Target, a DUF7344 domain-containing protein from Halostella: MTVTVGDPNDVFCALSDARRRHVLYYLLEHDDASLDELADVISGWLTVGRGMTTTPHRRNRIRTDLHHVHLPMLADFGFLEYDWESHHVELRDLSDEIHKLLDESLSVERARTTETPSPLRSQGG

Starting antibody Fv, numbered sequentially along each chain: VH: EVQLVESGGGLVQPGGSLRLSCAASGFTFSYDSFHWVRQAPGKGLEWVARILLPTLRRNYADSVKGRFTISADTSKNTAYLQMNSLRAEDTAVYYCARINYGEDAVGLHYWGQGTLVTVSS VL: DIQMTQSPSSLSASVGDRVTITCRASQDIYNELAWYQQKPGKAPKLLIYSADELLSGVPSRFSGSGSGTDFTLTISSLQPEDFATYYCQQFEGLISTFGQGTKVEIK

Here is the predicted structure of the unmutated complex.
């Protein structure tokens, strides 16, 4: 039986944070991951996609936020299952509507990363 | 100013029930959790339960699972601990405490004054 | 459940002494550890979060270190107001747990 995300407010709350979106993008391709894999995914996104240096402290904070906030929130909203003890994360079966929304969100993200900012200013906002 | 105020403690007989309240003020409602921590007379701290806001996910220590229920009313910024089937070993000062994940990721930064629960015949 | 073993259970020290308290977790808890100070009749007070992060307003003589399973709270120069009981707490597990406490007493 597929557990569907039912409340639109929960969907938009889930998608309002880039870290949560990148978790979902990764799981759409891989179905499962560990907490540490996802911390690395977010760290990689910050380094490559946002130009931010990821220090050991920043990586530890990313892991802590995933463990205590983002993964539990996504689990409670019905997007994934998160086993606190094993740190295993597994994507749930998502409705066609949610899957389409995530695909569009990813498309927007990719369009942003292909833009080259001018030497004199960052890309538009 | 951030404040947590517990209430509802008292004397109750074994097998009885009691409901504790924790009223919070001065918090930005966001990604928070309420925790209950107890301390029996002359003993150390024991974590009891948490409720994660806004999803209301709840977790309990094994010693109270099935007997205690944590809940929250987010419109009142208040958490509750319903304690049923009370036993003498539940006698303790019960503290409400809170994490604001936007500030202090791992640690109970905010504490109430505690409320005493005594379970005796 | 993750067991937290604190040592020593008590110690006696003089003002100005360097004090070290340790916590050991029964399994890897990464940096998911906090340190608290508690005085008689009072609620605990957070000192250190995320193993080594000093809470704003806590004196710099307090410091935390460690990761994984072994953690240390250090008071570099003990002050009269530091005589209290200290607790560690892990947040890695679904069920959070405290150490048994360390009572720091005068001499």
């Amino acid at each position: 039986m597929t557990v569907t995300v039912g409340d639109p407010n929960d969907v938009f709350c889930a998608l309002s944070d880039a870290r949560r979106r990148h978790v979902l993008y990764y799981l759409l391709e891989h179905d499962d991951a560990s907490l540490d894999e996802l911390a690395d995914v977010i760290s990689g996104w910050l380094t490559v996609g946002r130009g931010m240096t990821t220090t050991p402290h920043r990586r530890n904070r990313i892991r802590t936020d995933l463990h205590h906030v983002h993964l539990p929130m996504l689990a409670d909203f019905g997007f994934l299952e998160y086993d606190w003890e094993s740190h295993h994360v597994e994507l749930r079966d998502l409705s066609d509507e949610i899957h389409k929304l995530l695909d569009e969100s990813l498309s927007v993200e990719r369009a942003r990363t292909t833009e080259t900012p001018s030497p004199l200013r960052s890309q538009g906002g | 100013e951030v404040q947590l105020v517990e209430s509802g403690g008292g004397l109750v007989q074994p097998g009885g029930s009691l409901r504790l309240s924790c009223a919070a003020s001065g918090f930005t409602f966001s990604y928070d959790s309420f925790h209950w921590v107890r301390q029996a007379p002359g003993k150390g701290l024991e974590w009891v339960a948490r409720i994660l806001l806004p999803t209301l996910r709840r977790n309990y220590a094994d010693s109270v699972k099935g007997r205690f229920t944590i809940s929250a009313d987010t419109s009142k910024n208040t958490a509750y601990l319903q304690m049923n089937s009370l036993r003498a070993e539940d006698t303790a000062v019960y503290y409400c405490a809170r994490i604001n994940y936007g500030e202090d990721a791992v640690g109970l930064h905010y504490w109430g004054q505690g409320t005493l629960v005594t379970v005796s015949s | 459940d993750i067991q937290m073993t604190q040592s020593p259970s008590s110690l006696s020290a003089s003002v100005g002494d360097r004090v070290t308290i340790t916590c050991r977790a029964s399994q890897d808890i990464y940096n998911e550890l906090a340190w608290y100070q508690q005085k008689p009749g009072k609620a605990p007070k957070l000192l250190i979060y995320s193993a080594d992060e000093l809470l704003s307003g806590v004196p710099s003589r307090f410091s935390g270190s460690g990761s994984g399973t072994d953690f240390t709270l250090t008071i570099s120069s003990l002050q009269p107001e530091d005589f209290a009981t200290y607790y560690c707490q892990q947040f890695e597990g679904l069920i959070s747990t405290f150490g048994q406490g360390t009572k720091v007493e005068i001499k």

All structures and binding effects described here were computed, and none was measured.

## Candidate 1: heavy-chain Arg57→Ser

Heavy-chain Arg57, in CDR-H2, lay against target Pro72 and Asp76 and formed a salt bridge with the aspartate. With serine there, predicted affinity decreased, and the starting design remained the running best. Ser57 only grazed Asp76. Being short and neutral, it probably could replace neither the arginine's reach nor its charge.

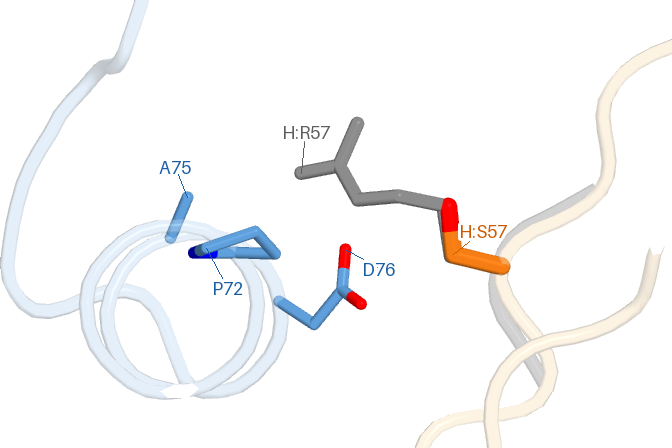
Heavy-chain Arg57→Ser near target Pro72, Ala75 and Asp76, with the old side chain in gray, the new one in orange and target residues in blue. Here and below, any dashes link polar atoms that lie close in one sampled model; some don't hold up in repeat predictions, and the text doesn't count them.

## Candidate 2: heavy-chain Val106→Ser

In CDR-H3, heavy-chain Val106 rested on target Thr64. The serine variant was predicted to bind more weakly and was dropped. Ser106 hardly reached the threonine, and neighboring Ala105 lost its contact with target Arg61. Valine's nonpolar branches likely covered Thr64 better and helped hold this part of the loop against the helix.

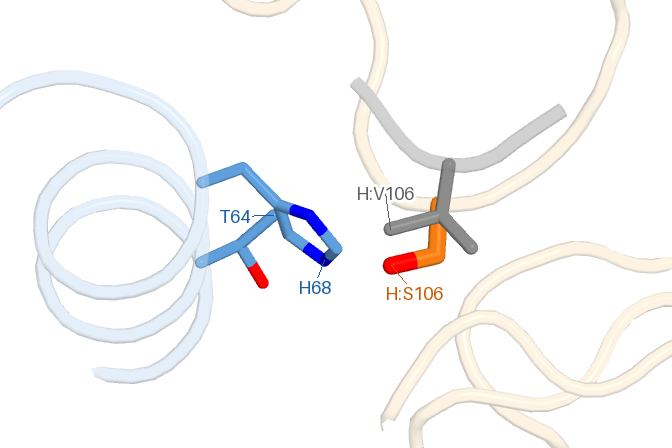
Heavy-chain Val106→Ser beside target Thr64 and His68.

## Candidate 3: heavy-chain Arg57→His

This mutation again replaced the heavy-chain arginine that contacted target Pro72 and paired with Asp76. Predicted affinity was far lower, and the running best stood. The complex could not be modelled with confidence, so the new contacts were unknown. Histidine is shorter, stiffer and mostly uncharged at neutral pH, which may have suited this spot poorly.

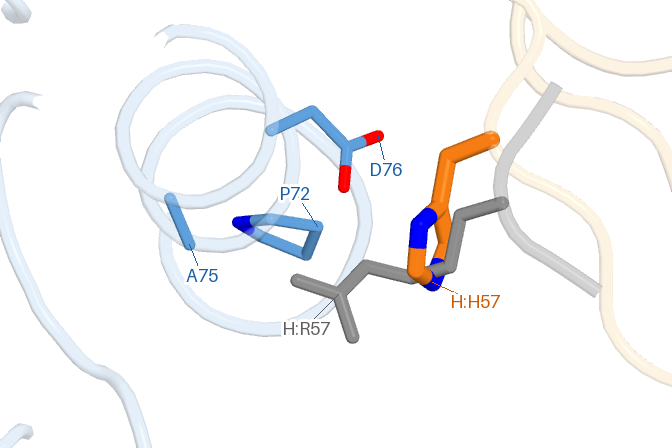
Heavy-chain Arg57→His with target Pro72, Ala75 and Asp76.

## Candidate 4: heavy-chain Arg50→Asn / light-chain Tyr30→Leu

Heavy-chain Arg50, in CDR-H2, leaned on target Trp84, while light-chain Tyr30, in CDR-L1, lay against target Arg63 and His87. Together, the mutations sharply decreased predicted affinity, and neither was kept. No reliable binding arrangement emerged. Arginine and aromatic rings often stack well, and both mutations removed such a pairing, but the loss could not be assigned to either one.

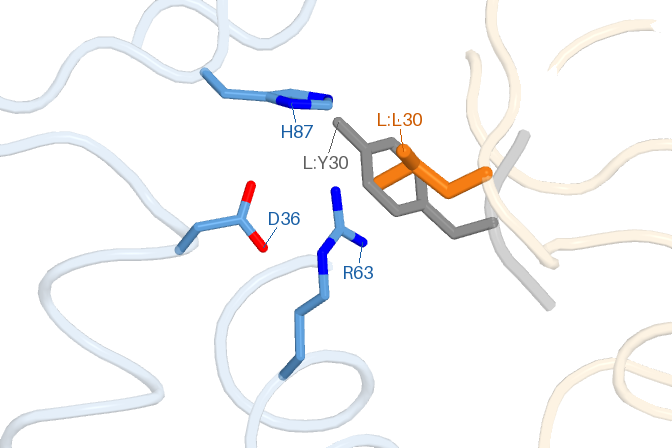
Light-chain Tyr30→Leu among target Asp36, Arg63 and His87.

## Candidate 5: heavy-chain Gly102→Asp / light-chain Asn31→Ser

Heavy-chain Gly102, in CDR-H3, only brushed target Arg61, and light-chain Asn31, in CDR-L1, contacted target Asn60. Predicted affinity increased, making this double mutant the running best. Asp102 had no persistent target contact and Ser31 scarcely met Asn60, so direct contacts did not explain the gain. Extra negative charge near Arg61 or a less flexible loop might have helped, though the two mutations were never separated.

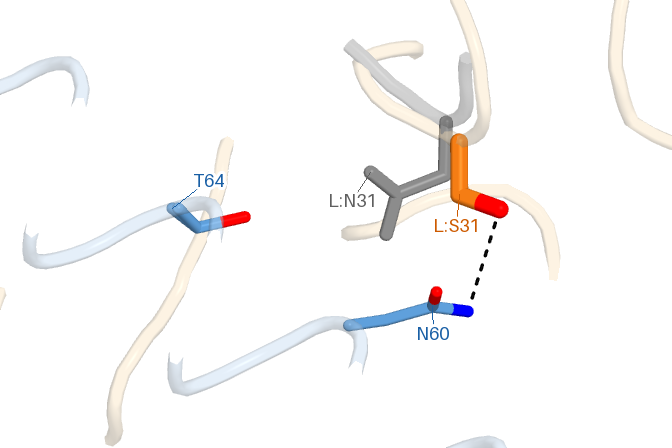
Light-chain Asn31→Ser next to target Asn60 and Thr64.

## Candidate 6: light-chain Tyr49→Asp

Light-chain Tyr49, a framework residue, had no lasting contact with the target. Aspartate at this position lowered predicted affinity and was not carried forward. Asp49 did not engage the target either, despite Arg61 in the vicinity. Any cause was probably indirect, such as the loss of a ring that supported the adjacent loops.

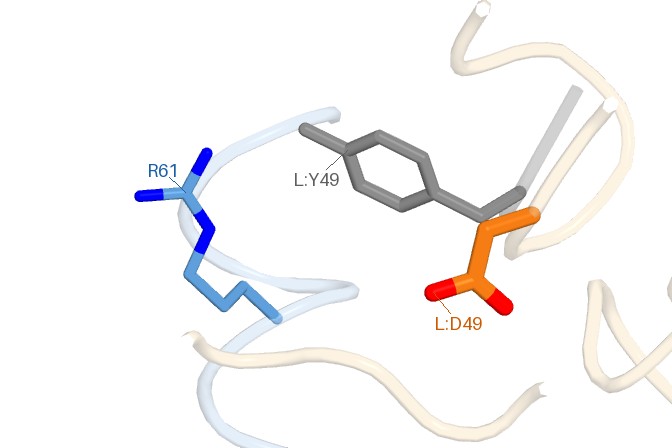
Light-chain Tyr49→Asp with target Arg61.

## Candidate 7: light-chain Glu92→Asn

Light-chain Glu92, in CDR-L3, formed a salt bridge with target Arg63, hydrogen-bonded to His87 and lay against His67. It also made backbone hydrogen bonds with target His67 and Trp84. The asparagine variant was predicted to bind much more weakly, leaving the running best unchanged. Its placement on the target was too uncertain to interpret. A shorter, neutral amide plausibly failed to span Arg63 and His87 as the carboxylate had.

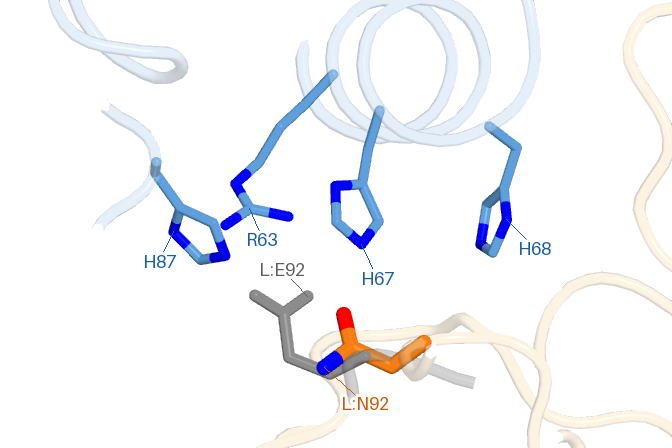
Light-chain Glu92→Asn amid target Arg63, His67, His68 and His87.

## Candidate 8: light-chain Phe91→Leu

Light-chain Phe91, also in CDR-L3, met target His68 through a backbone hydrogen bond. Predicted affinity was higher with leucine, and the mutation joined the running best. Leu91 kept that bond, while the new contacts appeared in CDR-H3: heavy-chain Asp104 gained a backbone hydrogen bond with target Arg61, and Val106 settled against the same arginine. The smaller side chain may have given the heavy-chain loop room to approach the helix.

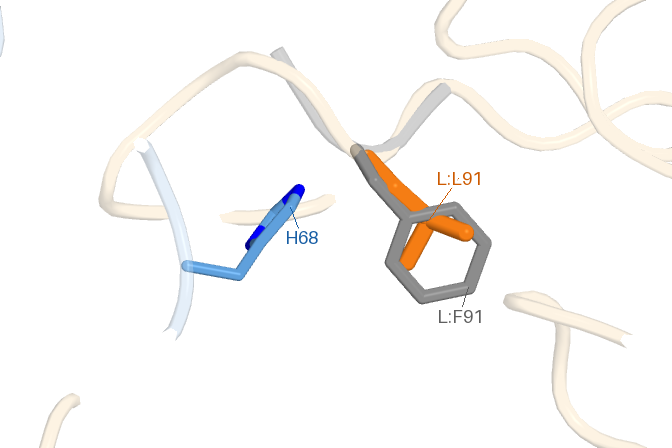
Light-chain Phe91→Leu beside target His68.

## Candidate 9: light-chain Glu92→Tyr

Light-chain Glu92 still paired with target Arg63 and hydrogen-bonded to His67 and His87. Tyrosine caused a large decrease in predicted affinity and was discarded.

Tyr92 contacted both histidines and kept a hydrogen bond to His87, but the Arg63 salt bridge and the backbone bond with His67 disappeared. Light-chain Glu32 also lost its salt bridge to Arg63, and heavy-chain Thr55 lost its hydrogen bond to target Asp76 and its contact with Phe77. That both asparagine and tyrosine fared so poorly suggested that the negative charge mattered more than general polarity or bulk.

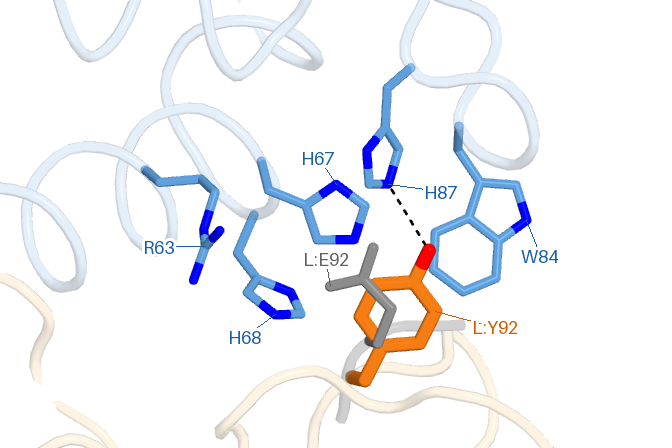
Light-chain Glu92→Tyr with target Arg63, His67, His68, Trp84 and His87.

## Candidate 10: heavy-chain Leu52→Phe

Heavy-chain Leu52, in CDR-H2, made only glancing contact with target His68 and Pro72. The phenylalanine variant was predicted to bind more tightly and became the running best. Phe52 packed against target Val69 and Met73, although heavy-chain Arg57 lost its contact with Pro72. The larger ring apparently reached a hydrophobic patch that leucine had left incompletely covered.

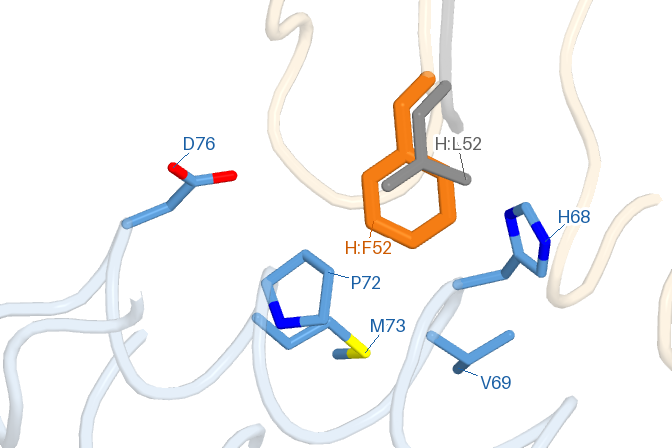
Heavy-chain Leu52→Phe near target His68, Val69, Pro72, Met73 and Asp76.

## Candidate 11: light-chain Tyr30→Arg

The ring of light-chain Tyr30 rested on target Arg63 and His87. Arginine in its place gave lower predicted affinity, so the tyrosine stayed.

Arg30 formed a salt bridge with target Asp36, but it left His87 and brought positive charge up against Arg63. Hydrogen bonds from light-chain Asp52 to target His57 and from light-chain Leu91 to His68 were lost, and heavy-chain Ala105 replaced Val106 against target Thr64. Repulsion and the missing ring likely outweighed the new ion pair.

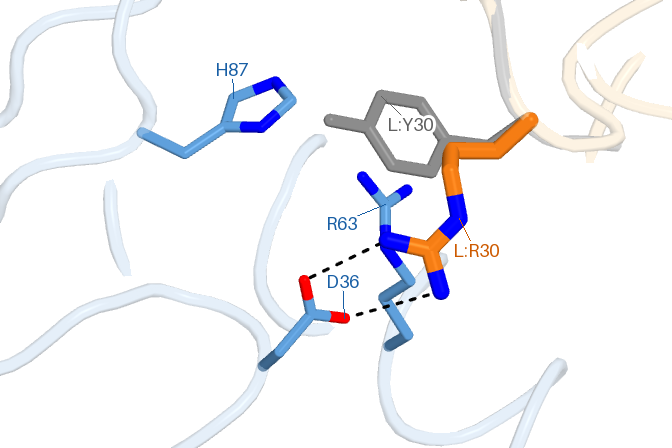
Light-chain Tyr30→Arg with target Asp36, Arg63 and His87.

## Candidate 12: heavy-chain Tyr31→His / Arg57→Leu

Heavy-chain Tyr31, in CDR-H1, hydrogen-bonded to target Arg20 and covered Val69, His70 and Met73, while heavy-chain Arg57 held its salt bridge to Asp76. Predicted affinity was about the same after both mutations, and the running best was retained.

His31 contacted only Val69, and Leu57 had no stable target contact. Heavy-chain Thr55 lost its Asp76 hydrogen bond and Phe77 contact, and light-chain Glu32 its Arg63 salt bridge. These losses did not account for the level outcome. One mutation may have offset the other, but the Asp76 salt bridge was evidently not required in every setting.

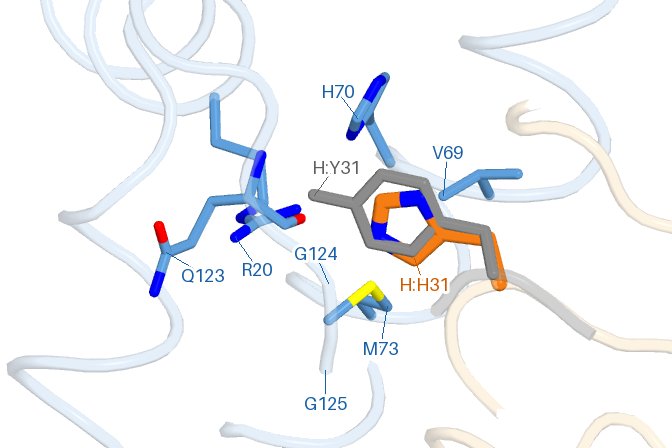
Heavy-chain Tyr31→His near target Arg20, Val69, His70 and Met73.

## Candidate 13: heavy-chain Tyr101→Asp

Heavy-chain Tyr101, in CDR-H3, lay on target His68 and Val69, with a hydrogen bond to His68 and a backbone hydrogen bond with Arg61. Predicted affinity decreased steeply with aspartate, which was not adopted. Asp101 made no sustained contact, heavy-chain Glu103 lost its backbone bond with Arg61, and heavy-chain Tyr31 slipped off target His70. A small charged group probably could not fill this partly nonpolar site, and nearby target Asp65 may have repelled it.

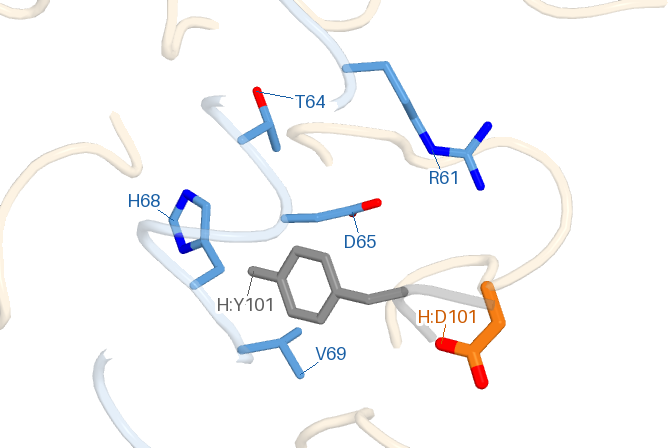
Heavy-chain Tyr101→Asp with target Arg61, Thr64, Asp65, His68 and Val69.

## Candidate 14: heavy-chain Arg57→Ile

Heavy-chain Arg57 contacted target Asp76 and formed a salt bridge with it. With isoleucine, the antibody was predicted to bind far more weakly, and arginine was kept. Ile57 touched target Pro72 instead, while hydrogen bonds from heavy-chain Thr55 to Asp76 and from light-chain Asp52 to target His57 vanished. Since the leucine in candidate 12 also lacked the charge, isoleucine's branching near the backbone may have added to the cost, though the accompanying Tyr31→His clouded that comparison.

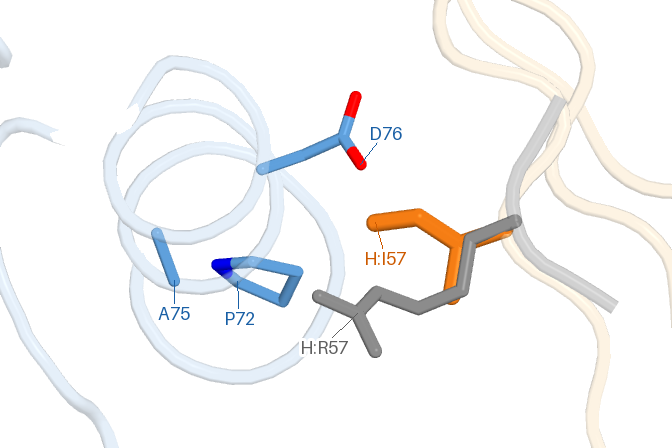
Heavy-chain Arg57→Ile beside target Pro72, Ala75 and Asp76.

## The resulting design

The best design overall was candidate 10: VH: EVQLVESGGGLVQPGGSLRLSCAASGFTFSYDSFHWVRQAPGKGLEWVARIFLPTLRRNYADSVKGRFTISADTSKNTAYLQMNSLRAEDTAVYYCARINYDEDAVGLHYWGQGTLVTVSS VL: DIQMTQSPSSLSASVGDRVTITCRASQDIYSELAWYQQKPGKAPKLLIYSADELLSGVPSRFSGSGSGTDFTLTISSLQPEDFATYYCQQLEGLISTFGQGTKVEIK

It carried heavy-chain Leu52→Phe / Gly102→Asp and light-chain Asn31→Ser / Phe91→Leu. Its predicted affinity was much higher than that of the starting design, and its interface was modelled with confidence.

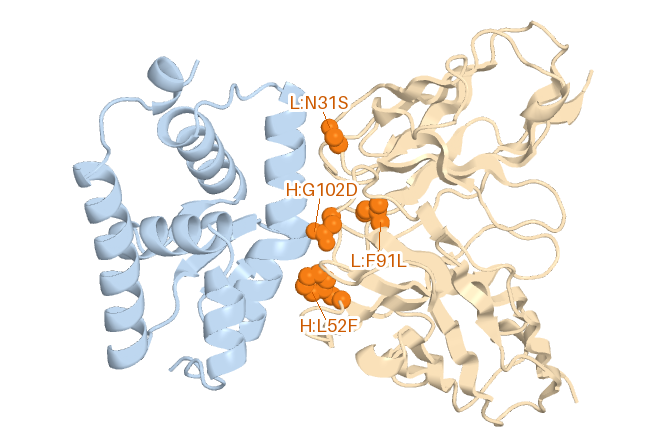
The whole final complex, with the target in pale blue, the binder in pale orange and side chains that differ from the start as orange spheres.

## What the predictions favored

Around target Arg63, His67 and His87, the predictions favored glutamate at light-chain 92, alongside the Glu32 salt bridge, and tyrosine at light-chain 30. Neutral replacements for Glu92 and a positive charge beside Arg63 were disfavored.

Target His68, Val69 and Met73 suited aromatic side chains, particularly heavy-chain Tyr101 and Phe52. Heavy-chain Tyr31 also covered this patch, though its contribution was never isolated. At target Asp76, the best-supported choice was heavy-chain Arg57 next to the hydrogen-bonding Thr55, as every single replacement of that arginine lowered predicted affinity.

Target Arg61 and Thr64 were held by CDR-H3 through backbone hydrogen bonds and the nonpolar heavy-chain Val106, apparently helped by leucine at light-chain 91. Heavy-chain Asp102 and light-chain Ser31 were supported only as a pair. The predictions argued against small polar or charged replacements for heavy-chain Tyr101 and Val106, and even for light-chain Tyr49, which had no steady contact with the target.